# Varying a nanobody against a Capnocytophaga HEAT repeat protein

The target was a HEAT repeat domain-containing protein from Capnocytophaga, possibly a single domain of it. Its site was a mostly helical surface mixing aromatic, aliphatic and charged side chains.

Target sequence: MEEQIQELLNSIPQGVTYTTFPEELEPEDISQERIDGLKKLLTHEDVFIELSAAKLLCAWGIDEGFKALIQLYEAGKTEGYFTHRLHGYEGTAEQLLWVLLCYQSTKEEISEEAGEKAQQQIRPYVKQLLQKVHNPEQWKKYVEGIIN

Starting nanobody (VHH): AVQLQASGGGFVQPGGSLRLSCAASGFTFSRYNMGWFRQAPGKEREFVSAIIFLNNSAYYADSVKGRFTISRDNSKNTVYLQMNSLRAEDTATYYCAALRGGNLDFENPDAYDYWGQGTQVTVSS

Structure prediction before any mutation:
């Protein structure tokens, strides 16, 4: 059971050489079976597992992942669970911002209309998260196209 | 293996235009910020422009604002730099570079993960 959860959250399919990060997988390397398994984790009792699944599905542009992530955020259940491996200082707010940007980016690859809808959906949360990040002026510059 | 292949440089008179292209492979292009830097002989590499992986967010050095436009096409894994109203001081080797998304330090050349070999732009009467 725990091994299956780790496989869903962390695996890189054999033959994939362009990334070691699951959130960077191209759609052709993401099976529907894996998506369905991650969706079942959205009701897991361990908040860390639920949040991890929501973040990954959201980064892949899966609507249920976005909705679950926002529900966890609004319930105050996202605080203190994650740090960005490369920086050590990035907290929950920075990771959530990044995942929401990935959601918009993935939707833009589907169509301009899907990307515009995603941007409208994330904008209020991006604005809220900017109040919580450690480097708010740098982040504002980075996301200015979204918030203006 | 990661490759960034810059092209489109050349010789042009002041006031002229050039369009640079940079074709990428070996990484998830849609998750990377892309940048253009330039280096003239005897000078340090300087920031020219960056485009955040969301295509709608572009940044420019003050010296090129209004004259240069960065764009990207994720379906072709390619970033572009349209250079208009070229001046002698724009003469340099132009390098494209890739910065993993989520890294905010897009003006700092030392932050970039991958570099192209560059293309020469020469502006001379």
């Amino acid at each position: 059971m725990e091994e299956q959860i780790q496989e869903l959250l962390n695996s890189i399919p054999q033959g994939v050489t362009y990334t070691t990060f699951p959130e960077e997988l191209e759609p052709e390397d993401i099976s529907q079976e894996r998506i369905d398994g991650l969706k079942k984790l959205l009701t897991h009792e361990d908040v860390f597992i639920e949040l991890s699944a929501a973040k990954l599905l959201c980064a892949w542009g899966i609507d249920e992942g976005f909705k679950a992530l926002i529900q966890l955020y609004e319930a105050g259940k996202t605080e203190g669970y994650f740090t960005h491996r490369l920086h050590g200082y990035e907290g929950t707010a920075e990771q959530l911002l990044w995942v929401l940007l990935c959601y918009q980016s993935t939707k833009e690859e589907i169509s301009e209309e899907a990307g515009e809808k995603a941007q409208q959906q994330i904008r209020p949360y991006v604005k809220q998260l900017l109040q919580k990040v450690h480097n708010p002026e740098q982040w504002k510059k980075y996301v200015e196209g979204i918030i203006n | 293996a990661v490759q960034l292949q810059a092209s489109g440089g050349g010789f042009v008179q002041p006031g002229g235009s050039l369009r640079l292209s940079c074709a990428a492979s070996g990484f998830t292009f849609s998750r990377y910020n892309m940048g253009w830097f330039r280096q003239a002989p005897g000078k340090e590499r300087e920031f020219v422009s960056a485009i955040i992986f969301l295509n709608n967010s572009a940044y420019y050095a003050d010296s090129v604002k209004g004259r240069f436009t960065i764009s990207r096409d994720n379906s072709k894994n390619t970033v572009y730099l349209q250079m208009n109203s070229l001046r002698a001081e724009d003469t340099a080797t132009y390098y494209c570079a890739a910065l993993r998304g989520g890294n905010l330090d897009f003006e700092n050349p030392d932050a970039y993960d991958y570099w192209g070999q560059g293309t020469q732009v020469t502006v001379s009467s």

All structures and effects on binding came from computer models, not from measurements. Numbering runs sequentially along each chain, without an antibody scheme. Each round made replacements in the running best, initially the starting nanobody.

## CDR1 and the aromatic residues of CDR2

Round 1 changed F to Q at position 53 and Y to I at position 59, and was predicted to weaken binding greatly. In CDR2, F53 had rested against target W98, L101 and S105, while Y59 lay along target K141 and E144, hydrogen-bonding to the K141 backbone. The variant had no reliable placement, perhaps because it had lost aromatic packing.

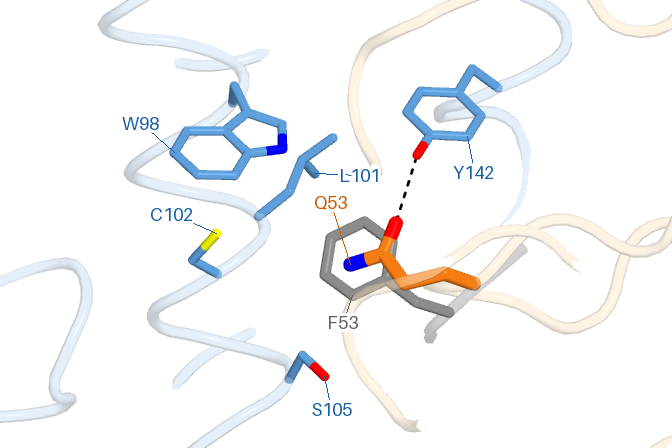
F to Q at position 53 near target W98, L101 and S105, with the old side chain gray, the new one orange and target residues blue. Each close-up shows one of several predicted models, with close polar atoms joined by dashes; the discussion ignores those that don't recur across predictions.

Round 2, T to L at position 28 with F to L at position 53, was computed to be highly unfavorable. T28 in CDR1 had touched target E24 and hydrogen-bonded to its backbone. Leucine offers neither threonine's hydroxyl nor phenylalanine's flat ring, but the uncertain model could not show which mattered.

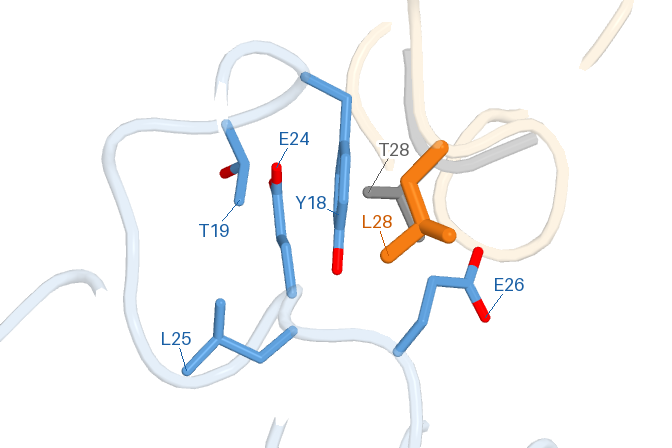
T to L at position 28 near target Y18, E24 and E26, with the variant laid onto the earlier design's pose.

In round 3, G to L at position 26 and S to L at position 30 were expected to reduce affinity sharply. Binder G26 had only grazed target Y18, whereas S30 had hydrogen-bonded to target E109. No dependable complex emerged; the added bulk may have disturbed CDR1.

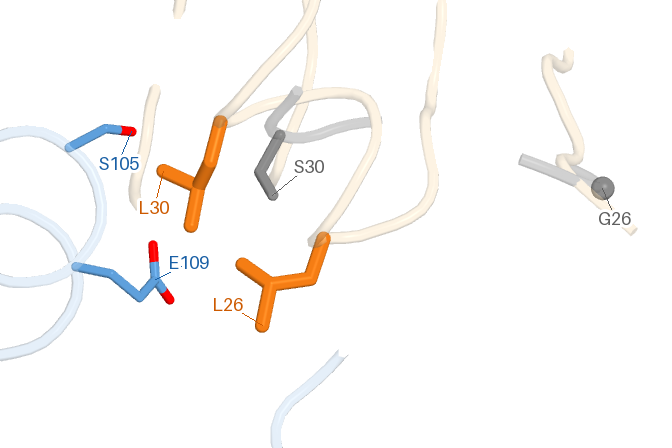
S to L at position 30 and G to L at position 26, with target S105 and E109.

Round 4 paired G to S at position 26 with T to S at position 28, and was predicted to be strongly deleterious. The binding geometry was unresolved. Serine restricts the backbone more than glycine and lacks threonine's methyl group, so loop shape or packing against target E24 may have suffered.

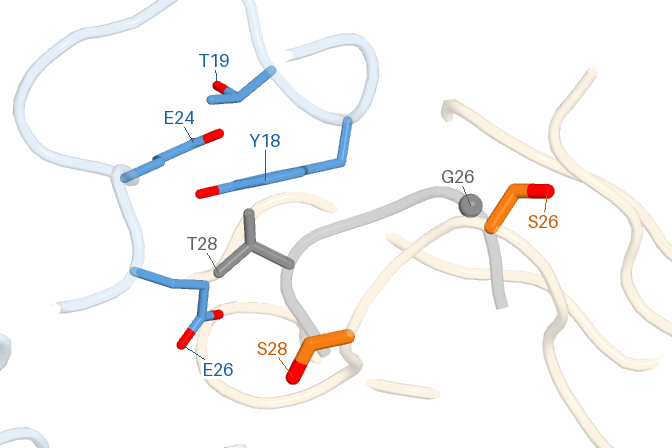
T to S at position 28 and G to S at position 26, near target Y18 and E24.

For round 5, F to H at position 27 and Y to F at position 59, the prediction was much weaker binding. Binder F27 had scarcely reached target Y18, but might have supported its own loop. The other replacement removed a hydroxyl able to bond to the target K141 backbone. Without a trustworthy model, both explanations remained tentative.

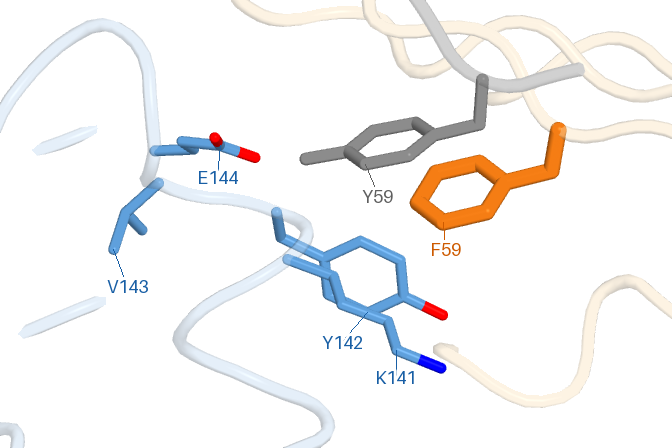
Y to F at position 59 beside target K141 and E144.

Round 6 introduced T to N at position 28 and F to Y at position 53, together computed to be very unfavorable. The new contacts could not be established. Asparagine may have fitted poorly against target E24, or tyrosine's hydroxyl may have been awkward near target W98 and L101.

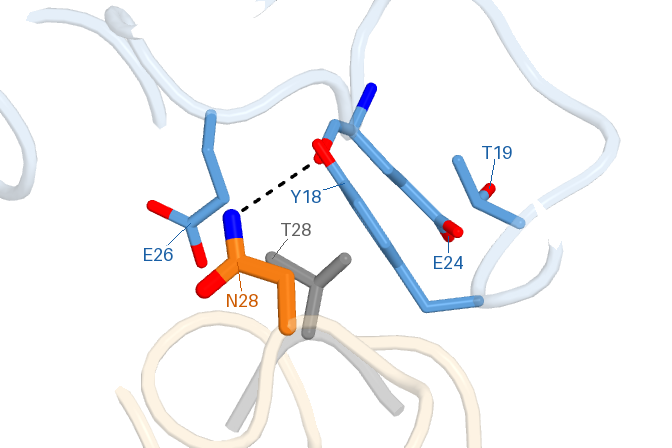
T to N at position 28 near target Y18, T19 and E24.

## CDR3 and the charged borders of the site

In round 7, Y to K at position 59 and R to N at position 100 were predicted to weaken binding substantially. Binder K59 kept the bond to the target K141 backbone and formed a salt bridge with E144, but lost the ring's packing. In CDR3, R100 had contacted target F21 and paired with E23 and E24; N100 merely hydrogen-bonded to E24. Other contacts also disappeared, including binder G102's bond to target Y142. The new charge pair apparently could not cover these losses.

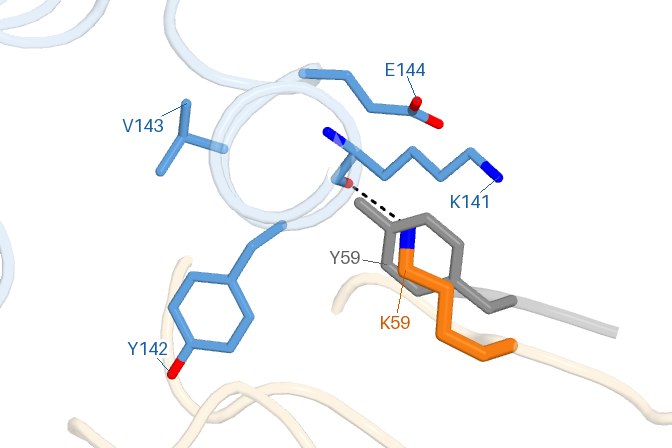
Y to K at position 59 beside target K141 and E144.

Round 8, S to G at position 30 and N to H at position 103, was predicted to be roughly neutral and was not carried forward. Position 30 lost its bond to target E109, while position 103 went from brushing target Y142 to resting on H87. Binder F53 gained packing, and L54 and F106 lost some. These shifts may have cancelled out, and the S30 bond appeared dispensable here.

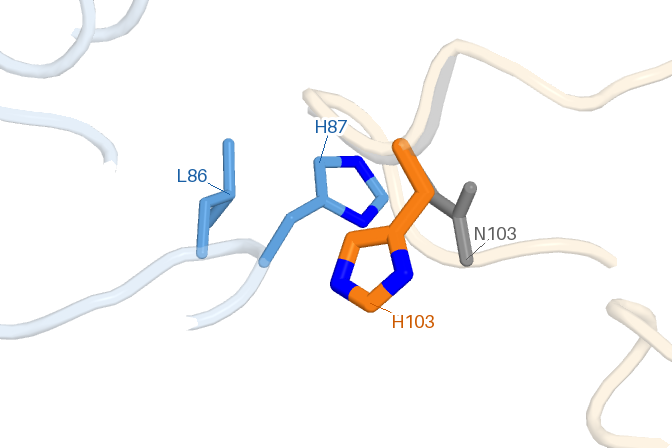
N to H at position 103 with target L86 and H87.

Round 9 combined R to K at position 100 with F to R at position 106, and was expected to reduce affinity greatly. The variant could not be positioned with confidence. Lysine preserved the charge that had faced target E23 and E24, though not arginine's shape. Binder F106 had leaned on target K141 and Y142, where a positive side chain might be repelled.

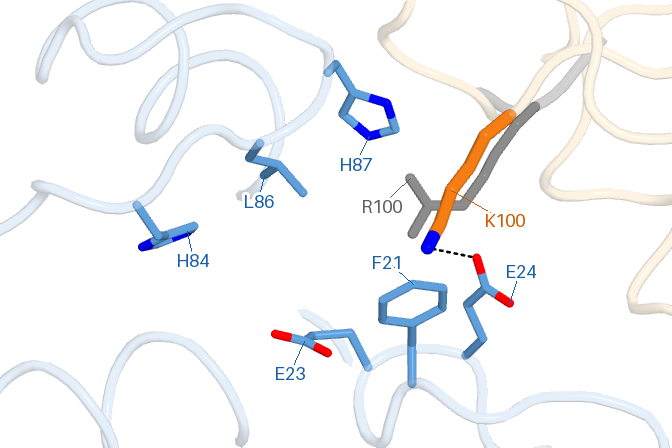
R to K at position 100 near target F21, E23 and E24.

F to N at position 53 and E to L at position 107, tried in round 10, were computed to be strongly unfavorable. A small amide replaced the ring beside target W98 and L101, and leucine could not reproduce binder E107's salt bridge to target K141. Either loss was a plausible cause, although the modelled complex was unreliable.

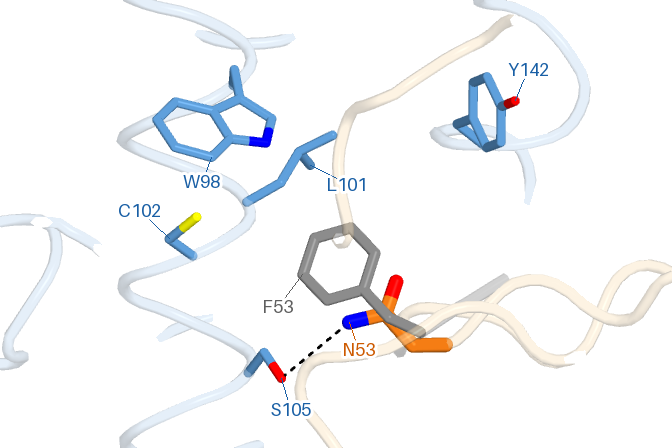
F to N at position 53 among target W98, L101 and S105.

## CDR2 and CDR3 against the target helices

Round 11 changed G to E at position 26 and F to W at position 53, and was predicted to be severely deleterious. No convincing arrangement was found. Giving up glycine near target Y18 could have strained CDR1, and this could not be separated from enlarging the ring beside target L101.

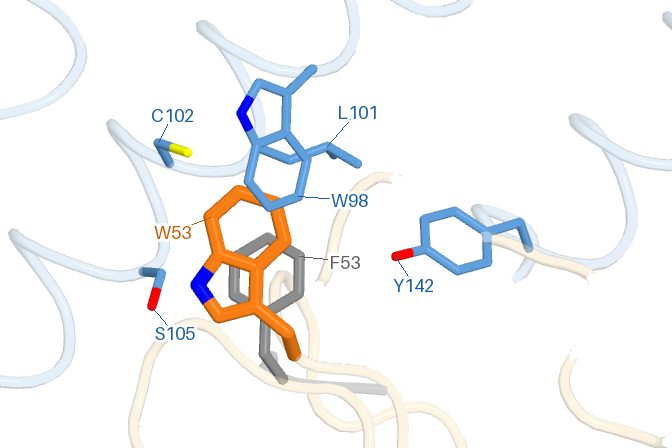
F to W at position 53 near target W98, L101 and Y142, with the variant laid onto the earlier design's pose.

Round 12 changed L to Y at position 54 and S to R at position 57, and was predicted to strengthen binding greatly, becoming the running best. Binder L54 had contacted target L101, Q104, S105 and I146. Y54 packed against L101, Y142 and I146 and hydrogen-bonded to the target backbone at Y142 and V143. Where S57 had hardly made contact, R57 lay against target E144 and G145 and formed a salt bridge with E144.

Elsewhere, binder F53 added contacts with target C102 and S105, the backbone bond to target Y142 passed from binder G102 to G101, and R100 lost its pairing with target E23. Tyrosine's combination of a packing ring and a polar tip plausibly helped, but neither replacement was tested alone.

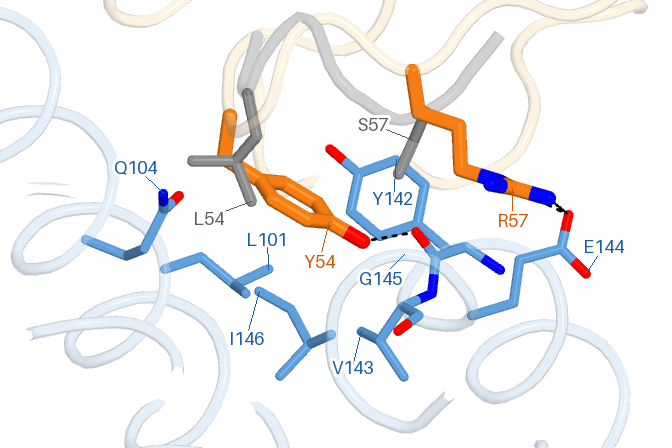
L to Y at position 54 and S to R at position 57, with target L101, Y142, V143, E144 and I146.

In round 13, F to W at position 53 and L to P at position 104 were expected to enhance affinity, and both were carried forward. W53 retained packing with target L101, C102 and S105, exchanging a backbone bond to S105 for a hydrogen bond to Y142. P104 touched target Q138, W139 and Y142 as leucine had, and may have stiffened CDR3. The contrast with round 11 suggested that tryptophan's surroundings or its companion replacement mattered.

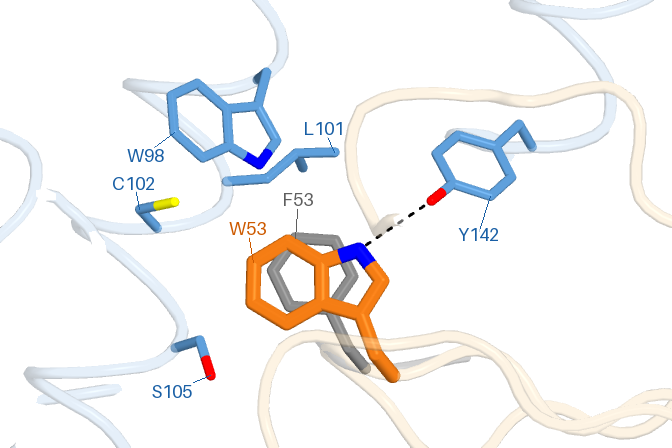
F to W at position 53 with target L101, C102, S105 and Y142.

Round 14 brought W to F at position 53, R to N at position 57 and G to D at position 102. The set was computed to be favorable and became the running best. F53 kept the packing but lost the bond to target Y142, and N57 gave up the salt bridge to target E144. Unlike the loosely engaged glycine, D102 paired with target R85 and rested against W98, perhaps outweighing those losses. Binder framework residue N74 also gained a hydrogen bond to target E109.

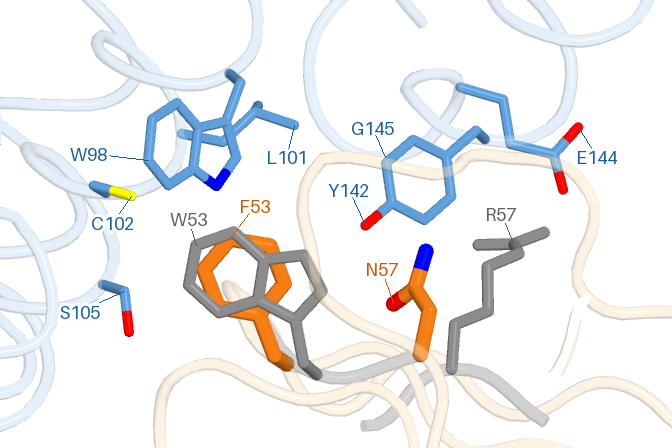
W to F at position 53 and R to N at position 57, with target L101, Y142, E144 and G145.

## Around target Y142 and the rim

Round 15, N to D at position 33 with N to F at position 55, was predicted to weaken binding. Binder D33 still packed against and hydrogen-bonded to target Y142. F55 went beyond asparagine's glancing contact, lying against target Q104 and Q119 with a backbone bond to Q104. These contacts did not explain the decline, though burying a charge at position 33 might have been costly.

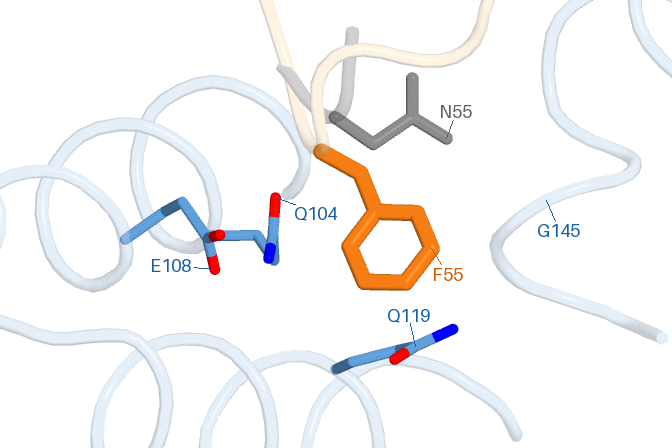
N to F at position 55 near target Q104, E108 and Q119.

In round 16, G to V at position 26 and R to F at position 31 were expected to reduce affinity. Position 26 stayed marginal to the interface. F31 preserved packing with target E24 and C102 but lost arginine's hydrogen bonds to target T106 and the A59 backbone. That loss was a likely contributor, although valine could also have altered the loop.

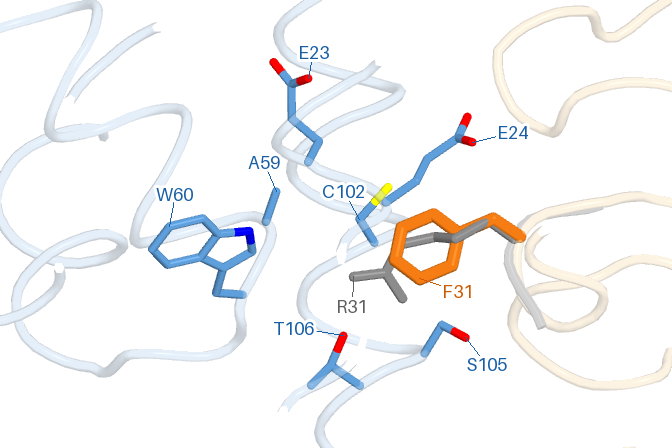
R to F at position 31 among target E24, A59, C102 and T106.

Round 17 tested N to L at position 33 and D to G at position 102, a pair predicted to be deleterious. L33 still touched target Y142 but no longer hydrogen-bonded to it. G102 bonded to Y142 through its backbone while surrendering the contacts with target R85 and W98. The lost polar interactions seemed to outweigh any relief as binder R100 ceased to sit near the like-charged target R85.

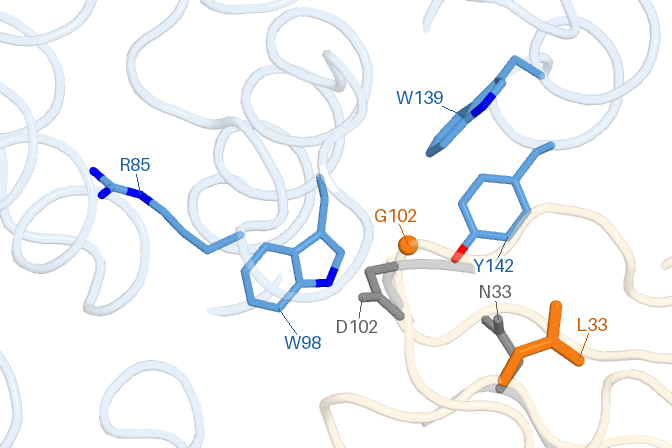
D to G at position 102 and N to L at position 33, with target R85, W98 and Y142.

With N to A at position 57 and P to V at position 104, round 18 was predicted to be about neutral, leaving the running best unchanged. Position 57 lost only a faint contact with target G145, and V104 covered target Q138, W139 and Y142 as proline had. Proline's rigidity therefore did not appear essential.

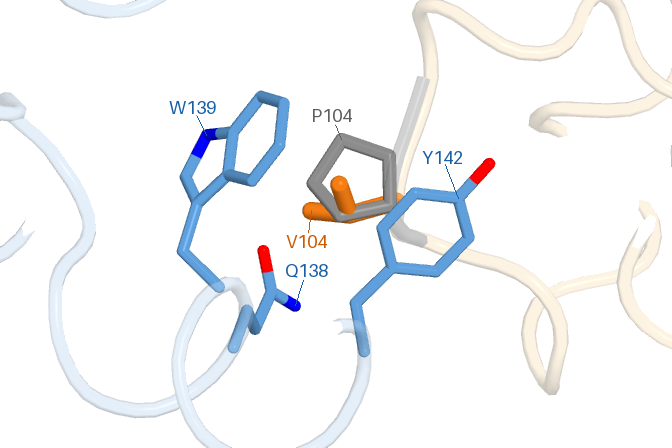
P to V at position 104 against target Q138, W139 and Y142.

## The whole interface

The best design overall came from round 14 and was predicted to bind far more strongly than the start. It carried L to Y at position 54, S to N at position 57, G to D at position 102 and L to P at position 104.

Final sequence: AVQLQASGGGFVQPGGSLRLSCAASGFTFSRYNMGWFRQAPGKEREFVSAIIFYNNNAYYADSVKGRFTISRDNSKNTVYLQMNSLRAEDTATYYCAALRGDNPDFENPDAYDYWGQGTQVTVSS

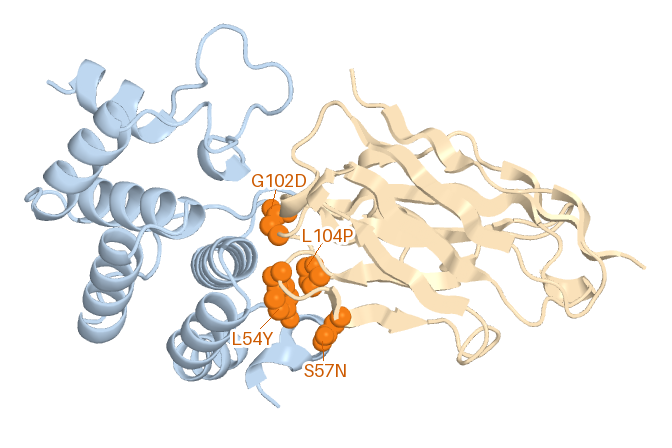
The whole final complex, with the target pale blue, the binder pale orange and side chains that differ from the start as orange spheres.

Because replacements always came in groups, preferences at single positions remained inferences. The predictions favored an aromatic CDR2: F or, in a suitable context, W at position 53 against target L101 and C102, Y54 reaching the target Y142 backbone, and Y59 along target K141 and E144. Around target Y142 they favored a neutral hydrogen-bonding N33 and nonpolar packing from binder I52, F106 and a residue such as P or V at position 104.

At the borders, the favored binder matched charges, with R100 facing target E24, D102 facing target R85 and E107 facing target K141, while its T28 and R31 supplied hydrogen bonds. Position 57 appeared tolerant. The predictions disfavored combinations that removed the ring at position 53 or put tyrosine there, replaced Y59, or stripped away those polar partners. Every variant that replaced binder G26 also fared worse, a reason for caution even with residues that hardly touch the target.